Q: The target is a DUF1828 domain-containing protein, and its site spans several helices and loops. The binder is an 81-residue minibinder.

Target sequence: MTIINLMQAYELDKLSKLDFTDGEILHTLQTGDVSVWQEKVPNYEFSETMALYQEGEQIFIDALHGNYSIKYVTLPGIKRLLYIRFQLEEGKDYQLLETGIQHLTCDEEVIAKLQHMLSTNWSLAKQVDGTYSIFVK

Starting binder: PTKEDVREYIKELIKKAGLEDKESDALSYLDNNPNLDADELFDAVRDIMFSSEDDSYMKLYYKYKGELEKLKELIEEYKSQ

In silico complex, binder last:
Amino acid sequence: MTIINLMQAYELDKLSKLDFTDGEILHTLQTGDVSVWQEKVPNYEFSETMALYQEGEQIFIDALHGNYSIKYVTLPGIKRLLYIRFQLEEGKDYQLLETGIQHLTCDEEVIAKLQHMLSTNWSLAKQVDGTYSIFVK
Amino acid sequence: PTKEDVREYIKELIKKAGLEDKESDALSYLDNNPNLDADELFDAVRDIMFSSEDDSYMKLYYKYKGELEKLKELIEEYKSQ
Repeated sequence: MTIINLMQAYELDKLSKLDFTDGEILHTLQTGDVSVWQEKVPNYEFSETMALYQEGEQIFIDALHGNYSIKYVTLPGIKRLLYIRFQLEEGKDYQLLETGIQHLTCDEEVIAKLQHMLSTNWSLAKQVDGTYSIFVK
Repeated sequence: PTKEDVREYIKELIKKAGLEDKESDALSYLDNNPNLDADELFDAVRDIMFSSEDDSYMKLYYKYKGELEKLKELIEEYKSQ
């Protein structure tokens, strides 16, 4: 499992939504000019994506397909990740607490992905009411 | 460098970036998590400062990425003592 940082995860999520093939993405990275992506997502420079590609092409391909774990993530990082990747919102799909998340309601497929993506300092657990919680171990 | 040197650098960066609403959380994280290694502490502070549902925070991240690299170096030196 490839280990990446949270800023790389944010960039990869945006990139995956742009309807480029793997071949197109790799070609763009090989040129060193990501302006076609920046035009579509103006707030993103994709410098973290370039840095990941430079670590190794197979490492990058694995991460591009969502096969990664985040090295270390905080509660604000989890909140943003839930929003941008899974369209899960505080107050709608979960309750945000000072130390974690309660009453997370989402598909089991999302739970399985979160289990792999969250850094090891977080515990994801099913509660008696069928919802999930995320708390620091 | 000392933990206080790290705190002062975080305060300065927060002021430069206009992230004063994140300062209390960032400094509290530093104070309450003494057992984090350098990479974990740096990642935590960066996440607290720049993680938002608003994509405009990514522009701030890129703008201050150089200062964040300096912060990372400072944290590494602090934790190596």

How do they meet?

A: Every structure and binding outcome here is computed, with nothing measured. The binder's helix 3 lies against target Leu6, Met7 and the loop from Lys71 to Thr74. The binder loop that follows reaches target Arg80 and Tyr83, while helix 4 faces target Glu11, Lys14 and the stretch from Asn43 to Glu48. Each mutant is built from, and compared with, the best binder so far, the incumbent.

Q: What does Ser52Gln/Glu53Asp do?

A: Predicted affinity is essentially unchanged, so the incumbent stays. Binder loop position 52 hydrogen-bonds to target Arg80 through backbone, which may explain its tolerance. Asp53 trades packing against target Tyr83 for another backbone bond to Arg80.

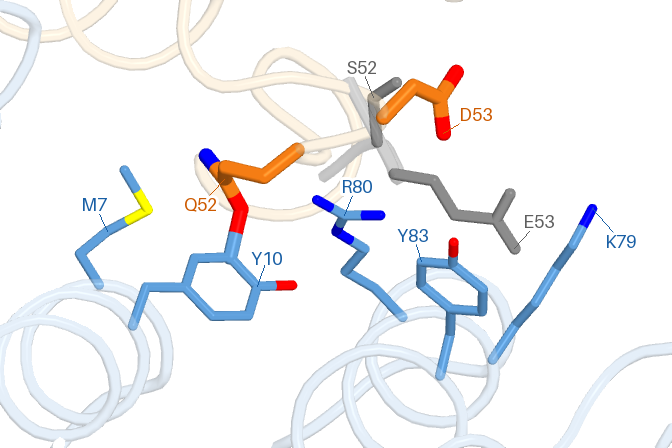
Ser52Gln/Glu53Asp, with old side chains gray, new ones orange, and target residues, including Arg80 and Tyr83, blue. Here and below, any dashes link polar atoms that lie close in one sampled model; the discussion ignores those that don't recur across predictions.

Q: And Asp39His/Asp55Glu?

A: This mutant is predicted to impair binding. In helix 3, His39 gives up the salt bridge to target Lys71. In helix 4, the longer Glu55 still pairs with target Lys14 but loses the Arg80 salt bridge and Tyr44 hydrogen bond, suggesting that reach matters alongside charge.

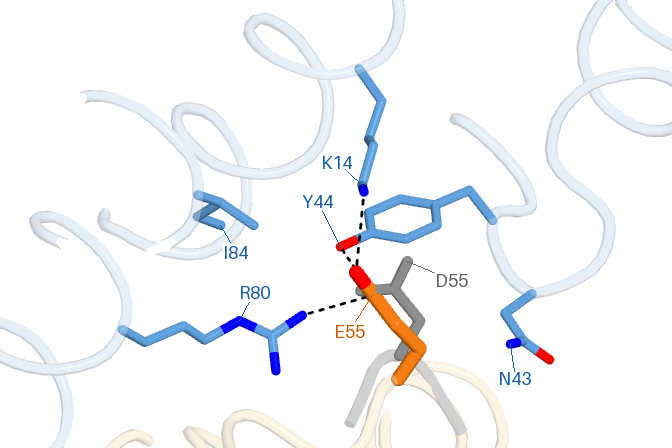
Asp55Glu with target Lys14, Tyr44 and Arg80.

Q: What about Leu36Asp/Glu53Arg?

A: Predicted affinity decreases. The binder's loop residue Leu36 rests against target Tyr72, whereas Asp36 finds no lasting partner. Arg53 still touches target Tyr83, so the lost hydrophobic contact seems the likelier cause.

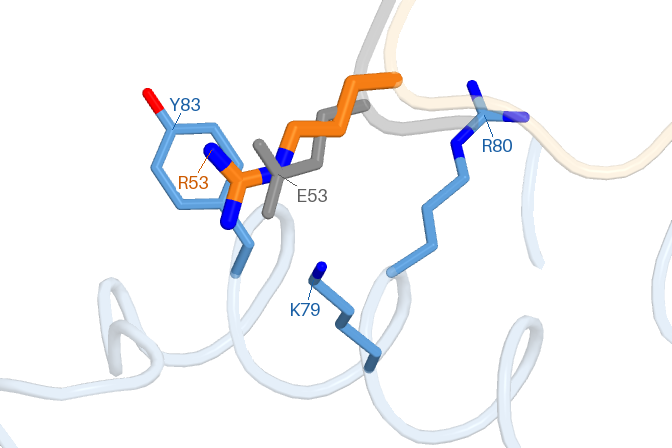
Glu53Arg with target Lys79, Arg80 and Tyr83.

Q: How does Asp47Ser/Tyr61Asp fare?

A: It is predicted to diminish binding greatly. In helix 3, Ser47 leaves target Leu6 and Thr74 for Pro76. In helix 4, Asp61 loses tyrosine's packing and hydrogen bond with target Glu48, pairing with Arg80 instead. The binder shifts and sheds several contacts with target Tyr72.

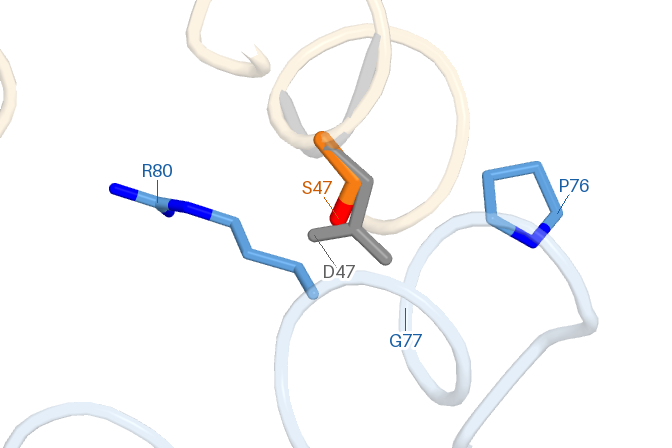
Asp47Ser with target Pro76, Gly77 and Arg80, the old binder overlaid on the new pose.

Q: And Asp39Glu/Asp47Gln?

A: Predicted affinity increases, making this the incumbent. Glu39 preserves the salt bridge to target Lys71. Where Asp47 only packed, Gln47 also hydrogen-bonds to target Thr74 and the backbone of Tyr72 and Thr74. Its longer amide, both donor and acceptor, probably suits this loop, though neither edit appears alone.

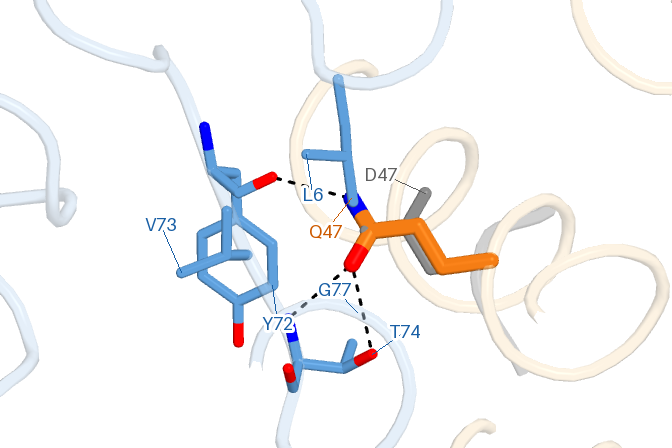
Asp47Gln with target Leu6, Tyr72, Val73 and Thr74.

Q: What happens with Asp54Glu/Tyr62His?

A: The pair is predicted to diminish binding. His62 in helix 4 keeps tyrosine's contacts with target Glu11, Tyr44 and Glu45, and loop residue Glu54 gains a backbone hydrogen bond to target Arg80. The contacts leave the decline unexplained.

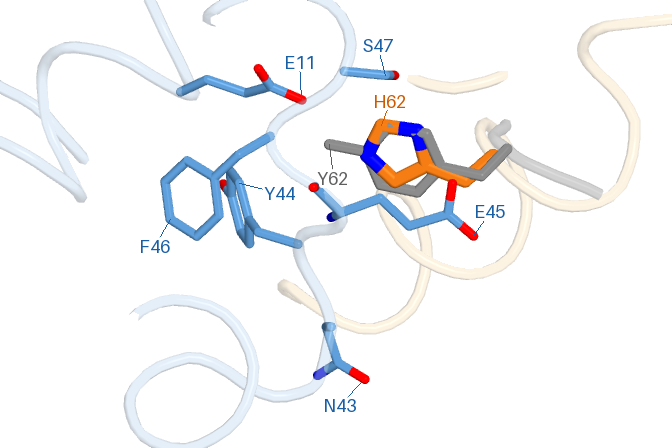
Tyr62His with target Glu11, Tyr44 and Glu45.

Q: And Leu36Gly/Glu39Asp?

A: Predicted affinity decreases. Asp39 still pairs with target Lys71, but Gly36 has no side chain to lay against target Tyr72. Binder Tyr29 and Ala44 also lose packing, so leucine may steady this patch.

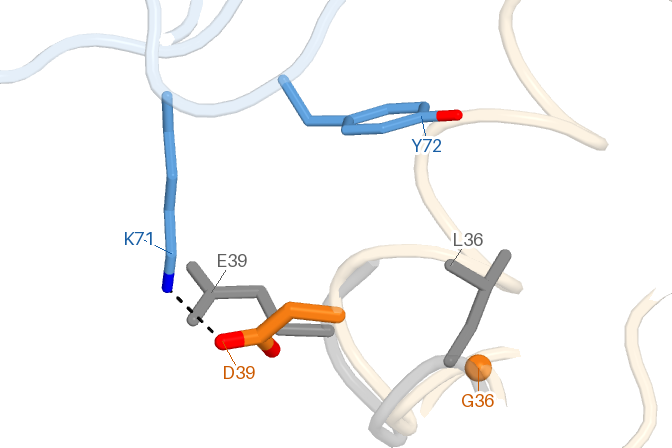
Leu36Gly/Glu39Asp with target Lys71 and Tyr72.

Q: What does Glu40Gln/Glu53Pro do?

A: It is predicted to improve binding, and both edits carry forward. Like their predecessors, Gln40 in helix 3 touches target Tyr72 and Pro53 touches target Tyr83. No new contact explains the gain, though proline may stiffen the binder's loop.

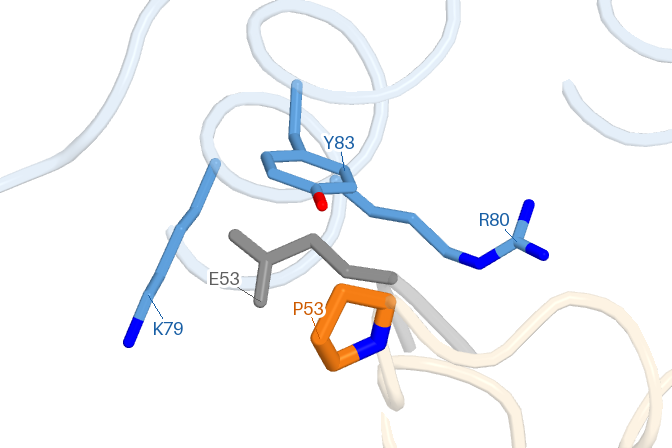
Glu53Pro with target Lys79, Arg80 and Tyr83.

Q: How about Asp55Arg/Tyr61Pro?

A: Predicted affinity decreases sharply. Arg55 forfeits the salt bridges to target Lys14 and Arg80, which presumably repel it. Pro61 loses target Glu48 and may distort helix 4, where binder Lys65 also releases target Ser47 and Glu48.

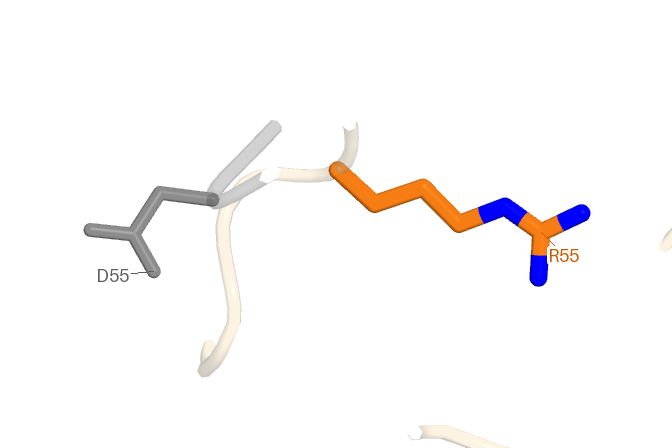
Asp55Arg, the old binder overlaid on the new pose, with no target residue near enough to draw.

Q: And Met58Trp/Tyr62Phe?

A: This mutant is predicted to impair binding severely. In helix 4, Trp58 adds target Tyr10 and Glu11 to methionine's partners, Met7 and Tyr44, but binder Asp55 loses its bridge to target Arg80, perhaps through crowding. Phe62, lacking a hydroxyl, drops the hydrogen bonds to target Glu11 and the Glu45 backbone.

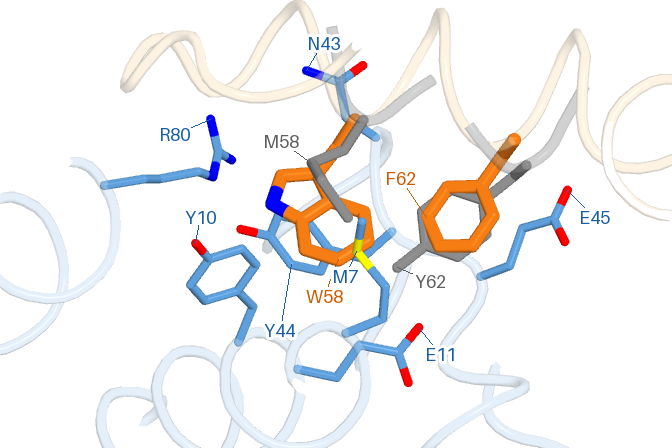
Met58Trp/Tyr62Phe with target Met7, Glu11, Tyr44 and Glu45.

Q: What about Lys59Glu/Lys65Arg?

A: Predicted affinity decreases greatly. In helix 4, Glu59 adds a hydrogen bond to target Asn43, while Arg65 moves its salt bridge from target Glu48 to Glu45. Binder Asp55 again loses its bridge to target Arg80, so the new pairings may come at the expense of better ones.

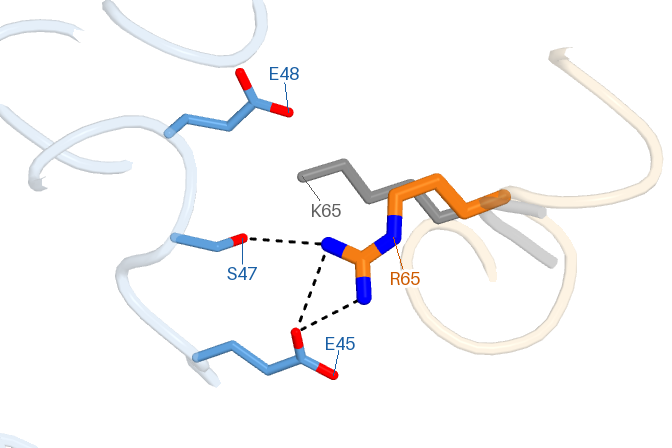
Lys65Arg with target Glu45, Ser47 and Glu48.

Q: And Lys3Leu/Tyr57Val?

A: These edits are predicted to boost binding and join the incumbent. Neither original residue contacts the target steadily. Leu3 in helix 1 does not either, and Val57 in helix 4 only grazes target Arg80. Binder Asp55 gains packing against target Ile84, so the benefit may be indirect.

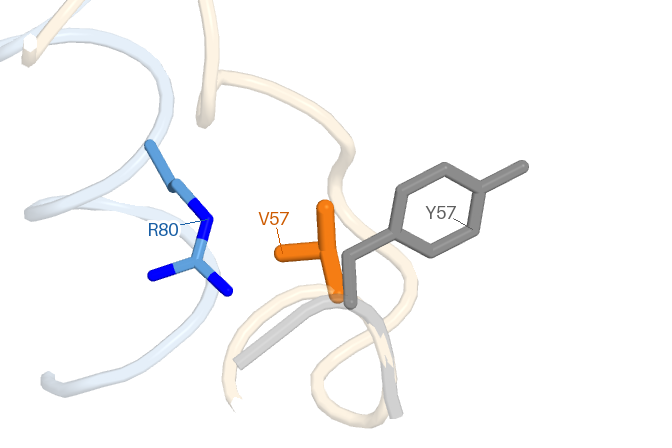
Tyr57Val with target Arg80.

Q: How does Glu39Lys/Gln47Met fare?

A: Predicted affinity decreases steeply. Lys39 loses target Lys71, plausibly through repulsion. Met47 still nestles against the target loop around Thr74 but cannot replace glutamine's hydrogen bonds, suggesting that packing alone is insufficient there.

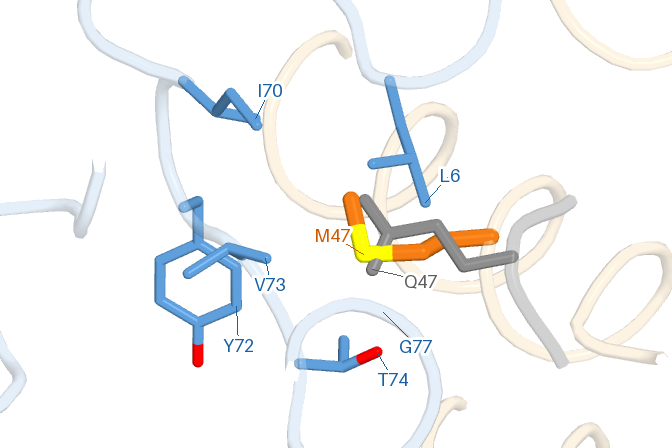
Gln47Met with target Leu6, Val73, Thr74 and Gly77.

Q: What happens with Glu39Tyr/Ala44Lys?

A: It is predicted to impair binding. Tyr39 swaps the bridge to target Lys71 for contact with Tyr72. Lys44 in helix 3 presses on target Tyr72 and Thr74, which alanine only brushed. Binder Tyr29 and Leu36 lose contacts there, possibly displaced by the added bulk.

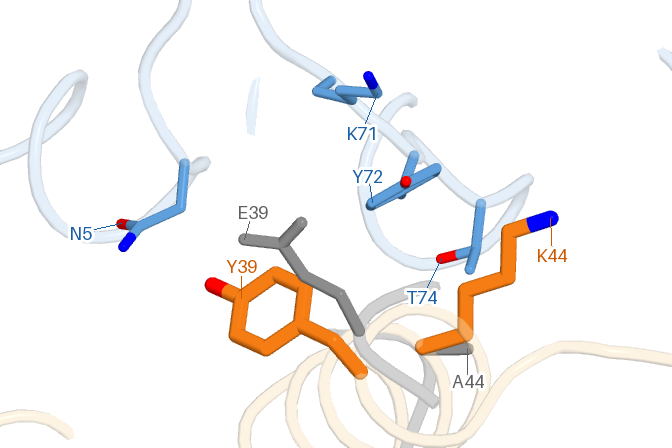
Glu39Tyr/Ala44Lys with target Lys71, Tyr72 and Thr74.

Q: And Asp54Gln/Asp55His?

A: Predicted affinity decreases. Gln54 gains a backbone hydrogen bond to target Arg80, but His55 retains only packing against target Ile84. Losing aspartate's salt bridges and its bond to target Tyr44 probably outweighs the gain.

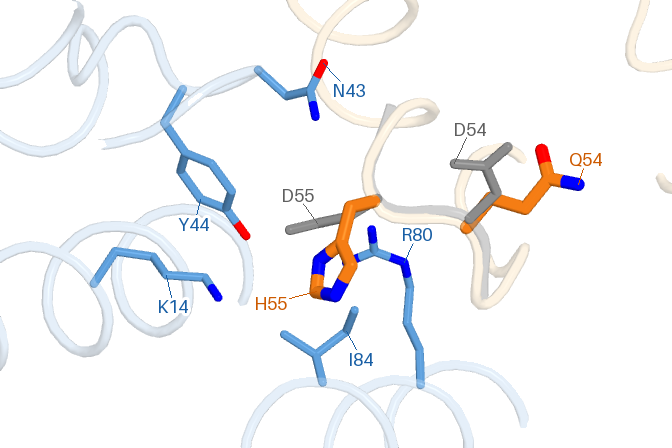
Asp54Gln/Asp55His with target Lys14, Tyr44, Arg80 and Ile84.

Q: What about Glu39Trp/Tyr62Ile?

A: Predicted affinity holds about level, and the incumbent stays. Trp39 replaces a salt bridge with packing across target Asn5, Lys71 and Tyr72. Ile62 loses the hydrogen bond to target Glu11 but stays against Tyr44 and Glu45. Neither polar contact seems indispensable, although the edits could offset each other.

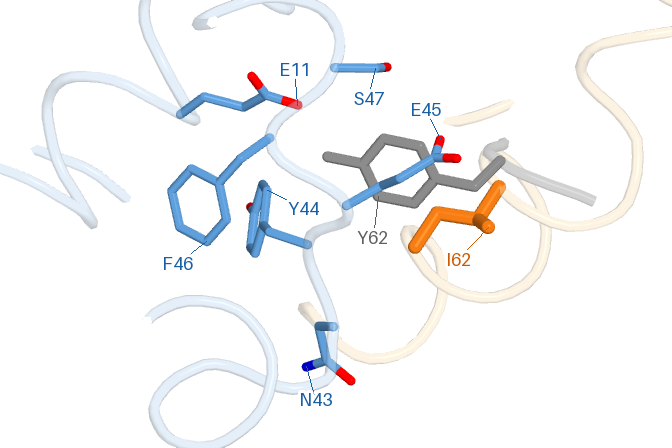
Tyr62Ile with target Glu11, Tyr44 and Glu45.

Q: And Met58Arg/Tyr62Arg?

A: This pair is predicted to diminish binding markedly. Arg58 leaves target Met7, while Arg62 abandons target Glu11 and Tyr44 and bonds to Glu45 and the Pro42 backbone. Charged side chains probably substitute poorly for the hydrophobic packing here.

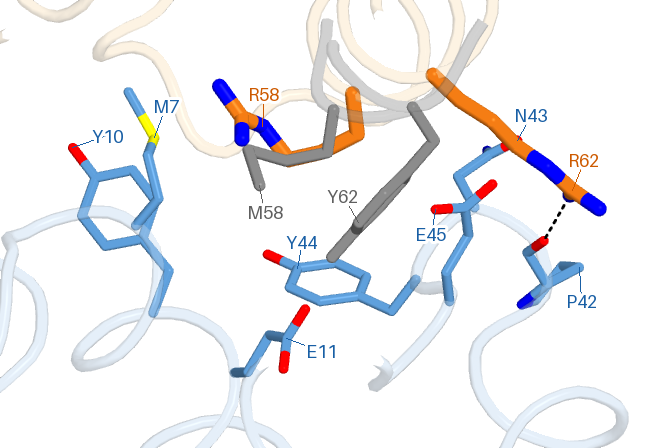
Met58Arg/Tyr62Arg with target Met7, Pro42, Tyr44 and Glu45.

Q: Which design is best overall?

A: The incumbent carrying Lys3Leu/Asp39Glu/Glu40Gln/Asp47Gln/Glu53Pro/Tyr57Val. It is predicted to bind far better than the starting binder, with a confidently modelled interface.

Final binder: PTLEDVREYIKELIKKAGLEDKESDALSYLDNNPNLDAEQLFDAVRQIMFSSPDDSVMKLYYKYKGELEKLKELIEEYKSQ

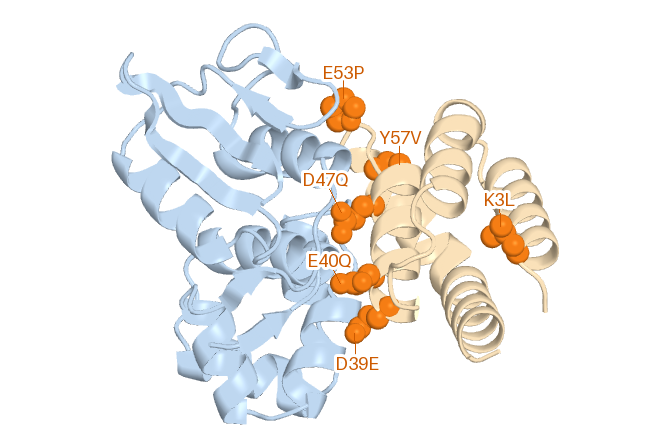
The final complex, with the target pale blue, the binder pale orange and side chains that differ from the start as orange spheres.

Q: What does this target want from a binder?

A: Because the edits come in pairs, individual preferences are inferences. Along the target's Lys71 to Thr74 loop, the predictions favor a hydrogen-bonding glutamine at binder position 47, a hydrophobic leucine at 36 and a small residue at 44. Glutamate suits 39, though tryptophan may be tolerated. Binder Gln40, Pro53, Leu3 and Val57 accompany gains without a clear contact explanation.

On helix 4, they favor aspartate at 55, bridging target Lys14 and Arg80, and methionine at 58 against target Met7 and Tyr44. Binder Tyr61 and Lys65 hold target Glu48, while position 62 lies against target Tyr44, with tyrosine or possibly isoleucine serving there.

The predictions argue against positive charge at binder positions 39, 55, 58 and 62, extra bulk at 44 or 58, proline at 61, and edits that gain contacts while costing Asp55 its salt bridge to target Arg80.